The starting design was a 123-residue nanobody (VHH) modelled against a bacterial integron gene cassette protein.

Target sequence: MRVILRNPHADDGRDFQYSLTVGREYEVLGLCIDSFRLLNDKDEPILYDTCCFEVSDAAEPEFWVSHDSEEGERYAHPAEWSRPGYFEDWHDGVPAVVACFWRDLERLYPWTAAERRTRRCT

Starting nanobody: QVQLVESGGGLVQAGGSLRLSCAASGRTSSIWTMAWFRQAPGKEREFVAAVLITGRTYYADSVKGRFTISRDNAKNTVFLQMNSLKPEDTAVYYCAASRRISGVRRPERYDYWGQGTQVTVSS

Co-folded model of the target and the binder:
């Protein structure tokens, strides 16, 4: 699943231009309620409001594990990233979690991994 | 910015079928969810079905197995195939669209609404 940033201003007034680029395509790493988890331009797995994007590839990854509440709140990520506190631990810099995240990204999202290797080698 | 136009409503006998259509026009590039709601006289508007741009579907329990929602992303059109219709299905059916991918059962999550199409199921 891939999306293009069209409007960098969320409905709540947040501005995404510090970490994303307008017109750039991003691969969706997961869904959290009304947010996409994207690997931003700083290589951080951050949640961004879906209303800011246009779809470029609507196909959901087959390896996503989805959980829908009765309220219709949806969470969909790889099983490896679905435990409570996983991304909190990533942002806290827990070494095992950060290492596992990058290994899993290389395996599950090869398009993103290849694009970021090209950028890192320049 | 987005206009929704429903069609395909009408009068049908119980046990019959109808197919509703809703075409979206305007700035449709950020529409993630399309849905059907219905409202009977003197009742609150209730959720019927939703479909994400990804093809993922949601149904109210009262219509599961009888109704099928589908979507043509190229035409920005959503369909509701209604089979085994009951008098209790009699309502105005509204098409809705959202820039959201969650809370699909909640009418306040929908940014755009059609004017509705009447479905009447006679006994």
């Amino acid at each position: 699943m891939r999306v293009i940033l069209r409007n960098p201003h969320a409905d709540d007034g947040r501005d995404f231009q510090y970490s994303l680029t307008v017109g750039r395509e991003y691969e969706v790493l997961g869904l959290c309620i009304d947010s996409f988890r994207l690997l931003n331009d700083k290589d951080e797995p951050i949640l961004y409001d879906t209303c800011c994007f246009e779809v470029s590839d609507a196909a959901e990854p087959e390896f996503w594990v989805s959980h829908d509440s009765e309220e219709g709140e949806r969470y969909a990520h790889p099983a490896e990233w679905s435990r409570p506190g996983y991304f909190e631990d990533w942002h806290d810099g827990v070494p095992a979690v950060v290492a596992c995240f990058w290994r899993d990204l290389e395996r599950l999202y090869p398009w993103t991994a290849a694009e970021r290797r090209t950028r890192r080698c320049t | 910015q987005v206009q929704l136009v429903e069609s395909g409503g009408g009068l049908v006998q119980a046990g019959g079928s109808l197919r509703l259509s809703c075409a979206a026009s305007g700035r449709t590039s950020s529409i993630w969810t399309m849905a059907w709601f219905r409202q009977a006289p003197g009742k609150e508007r209730e959720f019927v079905a939703a479909v994400l741009i990804t093809g993922r579907t949601y149904y109210a329990d009262s219509v599961k197995g009888r109704f099928t929602i589908s979507r043509d992303n190229a035409k920005n059109t959503v369909f509701l195939q209604m089979n085994s219709l009951k008098p209790e299905d009699t309502a105005v059916y509204y098409c809705a669209a959202s820039r959201r991918i969650s809370g699909v059962r909640r009418p306040e999550r929908y940014d755009y609404w059609g004017q509705g199409t009447q479905v009447t199921v006679s006994s």

Residues are numbered sequentially along each chain, not by an antibody scheme. All structures here were predicted, and the effect of each substitution was judged from the modelled interface rather than measured.

All three CDRs reached the target. In CDR1, S29 lay against target E54 and W32 against a mostly hydrophobic patch. In CDR2, I53 touched target V55, T54 hydrogen-bonded to E60, and R56 paired with D68. CDR3 met a largely acidic surface, where its arginines formed salt bridges with target D11, D34 and E73 and its backbone hydrogen-bonded to T50, D34 and G72. This design was the first parent sequence, meaning the best so far, on which each trial was built and against which it was compared.

## Trial 1: S102->W

Binder S102, in CDR3, rested on target I33 and hydrogen-bonded through its backbone to D34. It also bonded to the backbones of G72 and R74.

The predicted effect of tryptophan was negative, and the complex could no longer be placed with confidence. A small polar residue tucked against the target's main chain probably leaves no room for an indole ring.

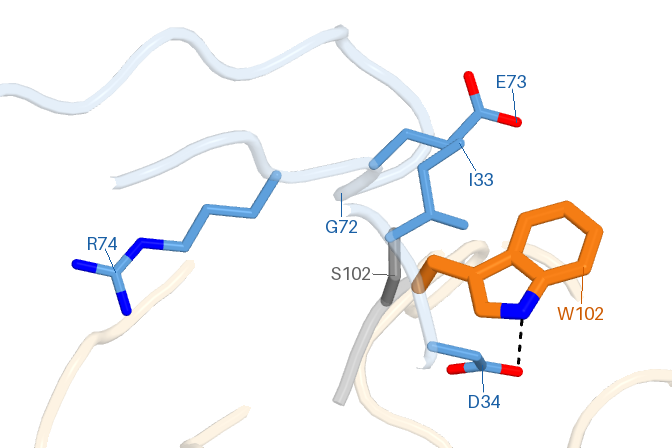
Binder S102->W with target I33, D34, G72, E73 and R74; in the close-ups the old side chain is gray, the new one orange and the target's residues blue. Here and below, any dashes link polar atoms that lie close in one sampled model; the description keeps to bonds found in a majority of the models.

## Trial 2: R106->I

Further along CDR3, R106 formed a salt bridge with target E73.

Isoleucine was disfavored by the calculation and gave no reliable pose. Losing the charge pair may have mattered in this parent sequence, though a branched hydrophobic side chain might also simply suit the acidic surroundings poorly.

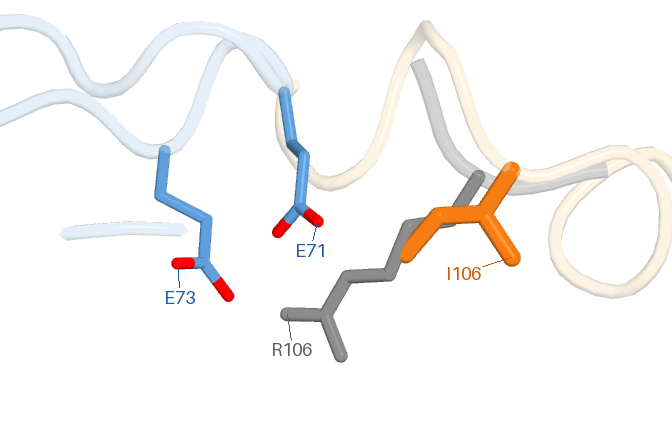
Binder R106->I with target E71 and E73.

## Trial 3: R99->F/R106->H

R99, also in CDR3, paired with target D11, lay against C51 and hydrogen-bonded through its backbone to T50. R106 still bridged to E73.

The result was a predicted loss, again without a dependable pose. Both arginines facing acidic residues had gone at once, which may explain it, but their separate shares could not be told apart.

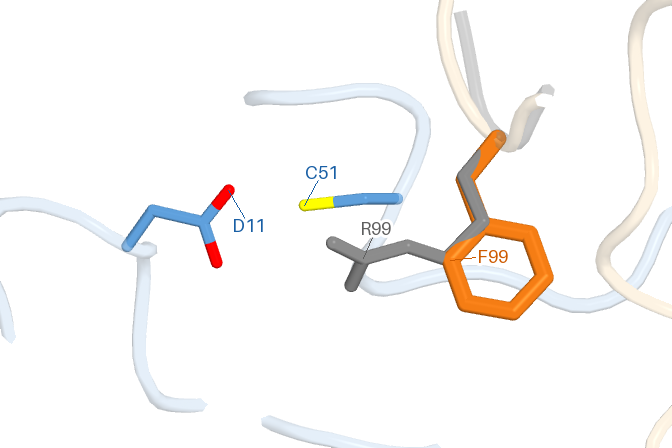
Binder R99->F with target D11 and C51.

## Trial 4: W32->L

In CDR1, W32 covered target M1, V3, F36 and V55 and hydrogen-bonded to the backbone of T50.

Leucine brought a large predicted gain and was carried into the parent sequence. Yet L32 touched only T50, so its contacts do not explain the result. One possibility is that the bulky tryptophan had kept the other loops from settling, while leucine supplied a hydrophobic side chain that fitted more easily.

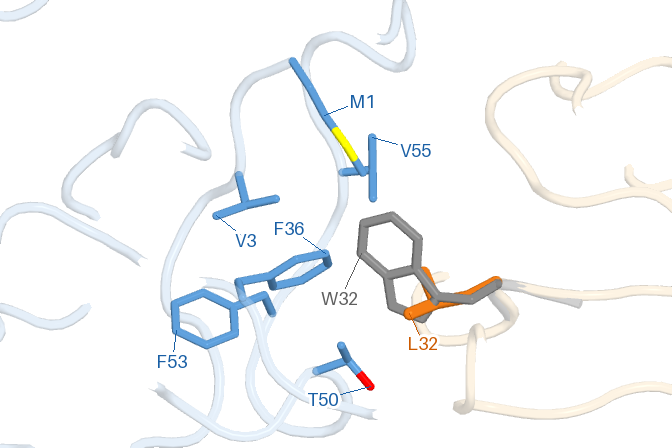
Binder W32->L with target M1, V3, F36, T50, F53 and V55.

## Trial 5: S30->T/L52->G

Both residues were at the fringe of the interface. S30 in CDR1 grazed target F53, and L52 in CDR2 brushed E60 and R74.

The calculation disfavored the pair. T30 lightly touched C51 and F53, while G52 had no lasting contact. Elsewhere, binder I101 picked up target I33, but binder Y58 lost the hydrogen bond and packing it had with D68 in the parent sequence. Removing the leucine may have loosened CDR2, although this trial did not separate it from the change at position 30.

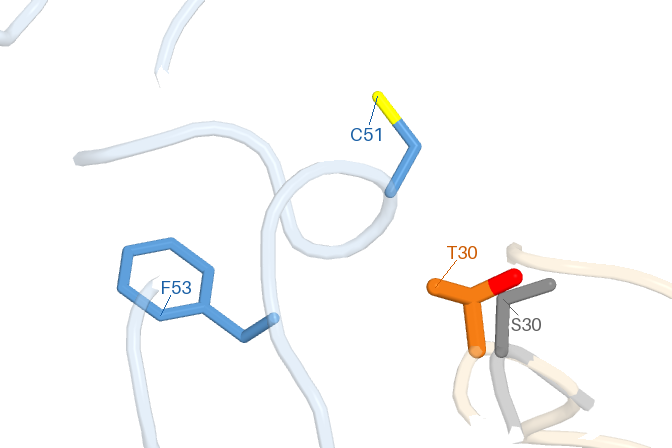
Binder S30->T with target C51 and F53.

## Trial 6: I53->L

I53 in CDR2 sat against V55, on a strand of the target.

The predicted effect was strongly negative, and no convincing pose remained. Leucine matches isoleucine in size and is similarly hydrophobic, but it branches one carbon further out. That suggests the shape of the side chain mattered, either for meeting V55 or for holding the loop.

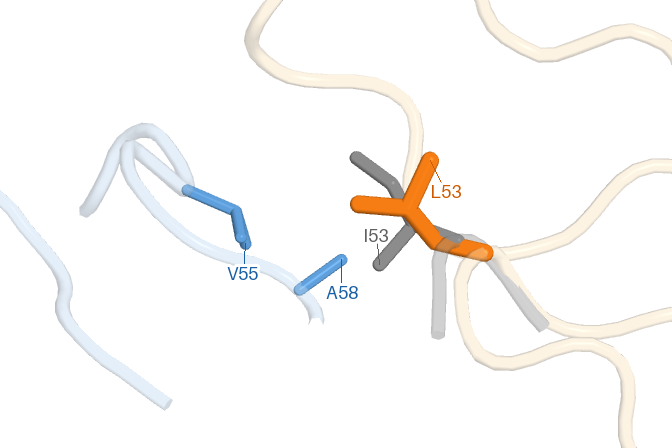
Binder I53->L with target V55 and A58.

## Trial 7: R100->Y

In this parent sequence, R100 of CDR3 lay against target D34.

Tyrosine gave a predicted loss. It kept the D34 contact, reached C51 and hydrogen-bonded to D11, while binder Y58 stopped packing against D68. The new contacts may not have made up for removing a positive charge near the target's aspartates.

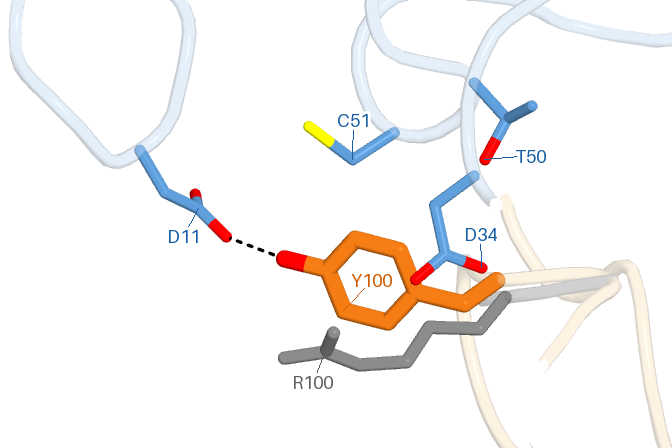
Binder R100->Y with target D11, D34, T50 and C51.

## Trial 8: T33->A/R56->N

T33 in CDR1 had no consistent contact with the target. R56 in CDR2 lay against target R74, putting like charges close together, and in the starting model it had also paired with D68.

This combination was strongly disfavored, and the model found no trustworthy pose. Any relief of charge repulsion was evidently not enough. The long arginine may have been useful for packing, or T33 may have supported the binder's own loops, but neither substitution was tested alone.

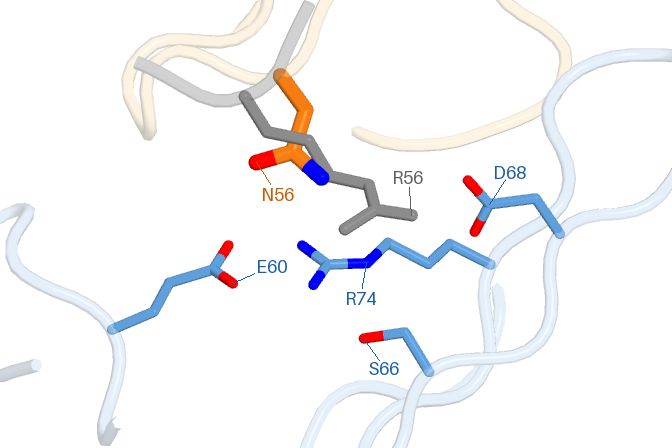
Binder R56->N with target E60, S66, D68 and R74.

## Trial 9: R100->T

R100, the arginine resting on target D34, was next replaced by a small polar residue.

The predicted effect was negative. T100 still touched D34, but the neighbouring binder residue I101 lost its backbone hydrogen bond to that aspartate. As with tyrosine, a neutral side chain seemed a poorer match for this acidic spot.

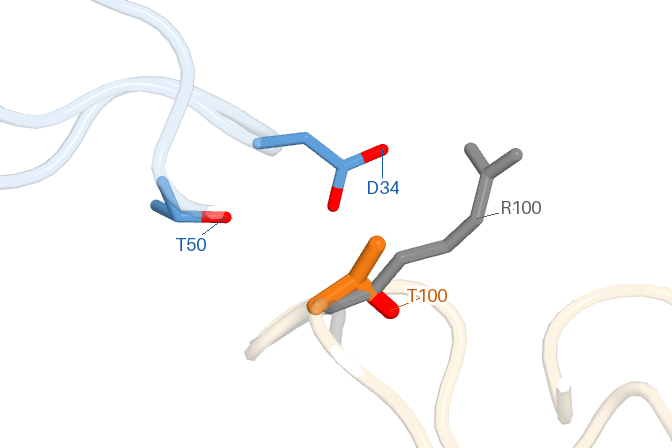
Binder R100->T with target D34 and T50.

## Trial 10: R100->F

Here phenylalanine took the place of R100 beside target D34.

It was disfavored by the calculation. F100 stayed against D34, but the backbone bond from I101 to D34 disappeared, as did the packing of Y58 on D68. Neutral replacements of different sizes and polarities had all fallen short, which points to the arginine's charge, perhaps helped by its flexible reach.

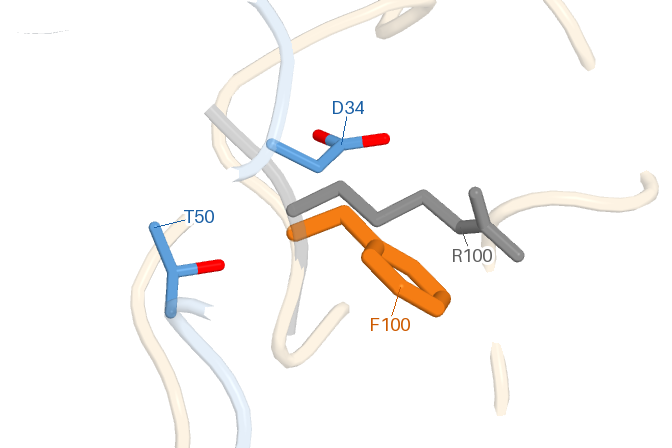
Binder R100->F with target D34 and T50.

## Trial 11: L52->S

L52, which only skimmed target E60 and R74, was now changed on its own.

A predicted loss followed. S52 made no steady contact, and although binder R106 gained a salt bridge with E71, other parts of the interface slipped. Y58 no longer packed on D68, and I101 lost both its contact with L31 and its backbone bond to D34. Together with the glycine variant, this suggests that the leucine's bulk helped position the surrounding loops.

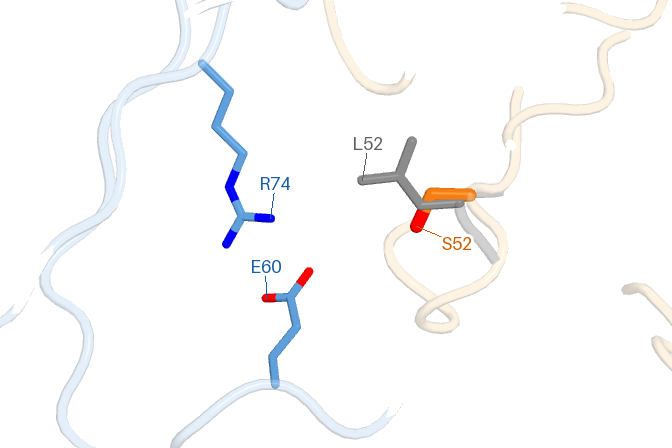
Binder L52->S with target E60 and R74.

## Trial 12: G103->R

G103 in CDR3 formed a backbone-to-backbone hydrogen bond with target G72.

Arginine was favored by the calculation and joined L32 in the parent sequence. R103 kept the backbone bond, packed against G72 and formed a salt bridge with E73. The position apparently had room for a side chain that could cover target surface glycine had left bare.

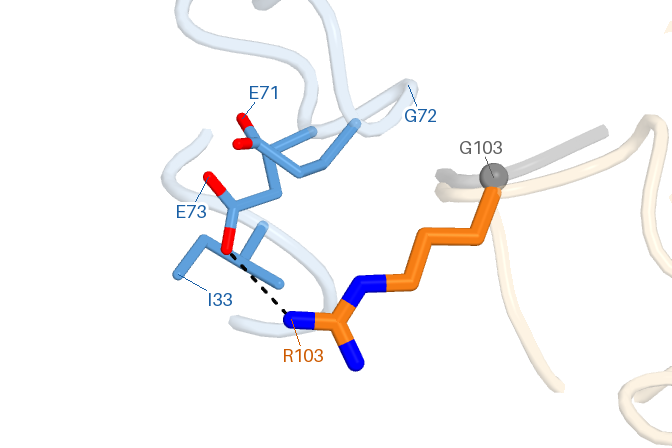
Binder G103->R with target I33, E71, G72 and E73.

## Trial 13: R99->T/R106->A

R99 still paired with target D11, touched C51 and bonded through its backbone to T50. R106 now hydrogen-bonded to the backbone of E71.

The predicted effect was roughly neutral, and the parent sequence was kept. T99 preserved the T50 and C51 contacts, whereas A106 no longer engaged the target. The salt bridges from binder R100 to D11 and from R103 to E73 were also lost. Neither R99 nor R106 therefore looked essential in this background. The earlier losses at these positions may have reflected the particular replacements or a less secure starting interface.

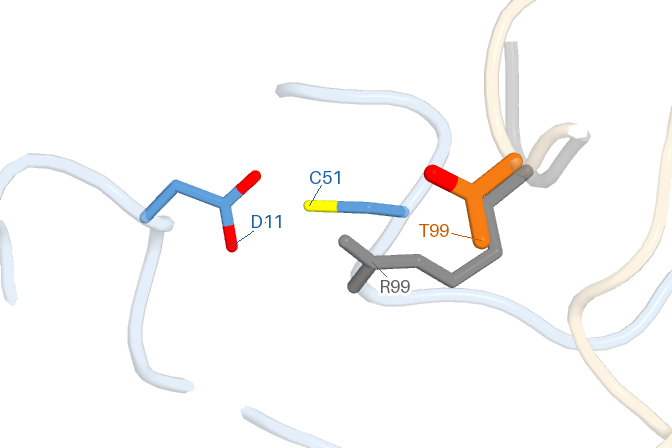
Binder R99->T with target D11 and C51.

## Trial 14: T54->K

T54 in CDR2 nestled against target M1 and E60 and hydrogen-bonded to E60.

Lysine produced a large predicted loss, leaving the binding mode uncertain. A nearby glutamate might seem to invite a positive charge, but lysine was probably too long to reproduce the close fit of threonine, and target R74 may have repelled it.

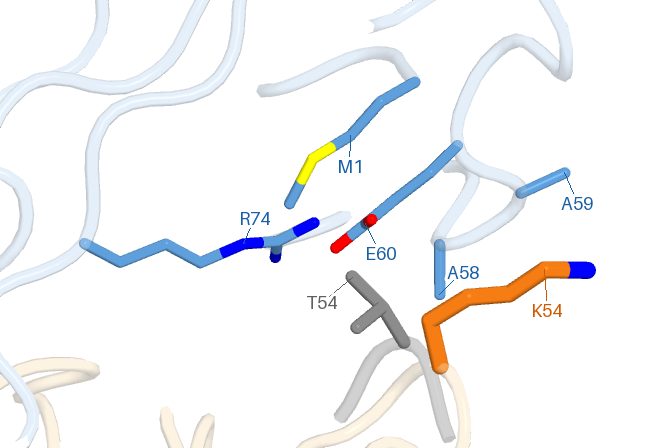
Binder T54->K with target M1, A58, A59, E60 and R74.

## Trial 15: R99->K/R103->F

R99 contacted target D11, T50 and C51 as before. R103 bridged to E73 while packing on G72 and bonding to its backbone.

The predicted effect was positive, and both substitutions entered the parent sequence. K99 retained the T50 and C51 contacts without the D11 salt bridge. F103 kept the backbone bond and lay across E71, G72 and E73. Next door, binder S102 gained a hydrogen bond to the backbone of I33 and packing with E73, while giving up its bond to G72.

Broader packing may have outweighed the lost charge pairs, but neither substitution can be credited alone.

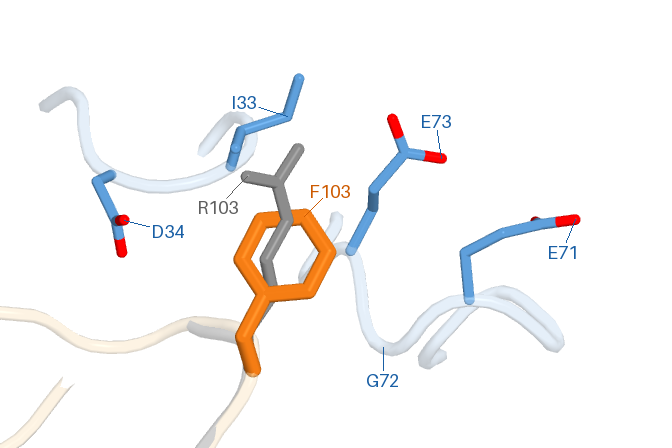
Binder R103->F with target I33, D34, E71, G72 and E73.

## Trial 16: K99->I

K99 lay against target C51, with its backbone bonded to T50, both in a helix.

The calculation disfavored isoleucine. I99 kept the backbone bond but lost the packing on C51. Arginine, threonine and lysine had all maintained that contact, so a side chain with some polarity may sit better here than a purely hydrophobic one.

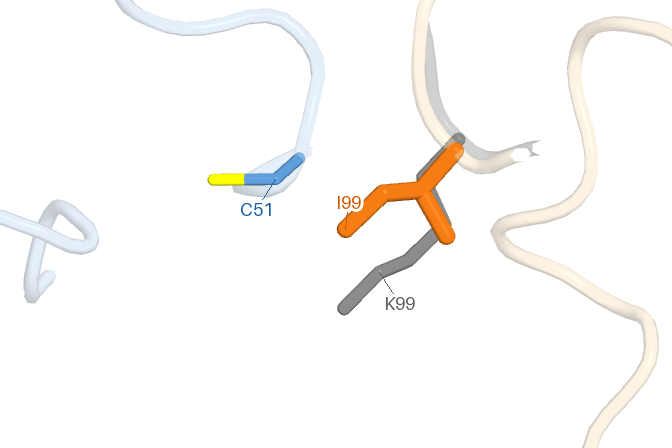
Binder K99->I with target C51.

## The resulting design

The best design came from trial 15 and differed from the start by W32->L/R99->K/G103->F. It showed a large predicted gain over the starting nanobody, with a confidently modelled interface.

Final nanobody: QVQLVESGGGLVQAGGSLRLSCAASGRTSSILTMAWFRQAPGKEREFVAAVLITGRTYYADSVKGRFTISRDNAKNTVFLQMNSLKPEDTAVYYCAASKRISFVRRPERYDYWGQGTQVTVSS

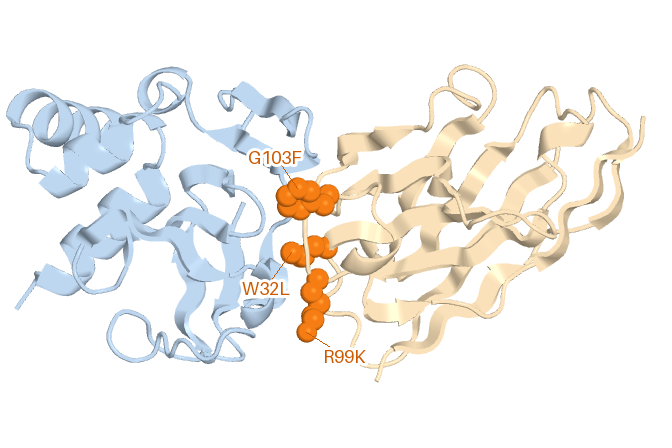
The whole final complex, with the target pale blue, the binder pale orange and the side chains that differ from the start as orange spheres.

## What the predictions favored

In CDR3, the models favored a backbone hydrogen-bonded to target T50, D34 and G72, with I101 packing on L31, I33 and T50. Binder position 100 preferred arginine near D11 and D34, and R109 also paired with D34, though it was never varied. Position 102 preferred small, polar serine to tryptophan. Position 103 did well with a large side chain over the target's G72 and E73, charged or aromatic. Lysine or another polar residue that kept the C51 contact suited position 99, while the value of R106 appeared to depend on the background.

In CDR1, leucine at position 32, against target T50, was strongly favored over tryptophan. CDR2 was best left intact, with leucine at 52 as likely support, isoleucine at 53 against V55 and A58, and threonine at 54 bonded to E60. R56 and Y58 met target D68, although neither was tested alone.

The predictions argued against neutral residues at 100, hydrophobic replacements at 99, isoleucine at 106, small residues at 52, leucine at 53 and long or bulky side chains at 54 and 102. Despite the acidic target surface, they did not consistently reward more salt bridges or more contacts, and appeared to favor side chains that fitted while leaving the CDR3 backbone bonds in place.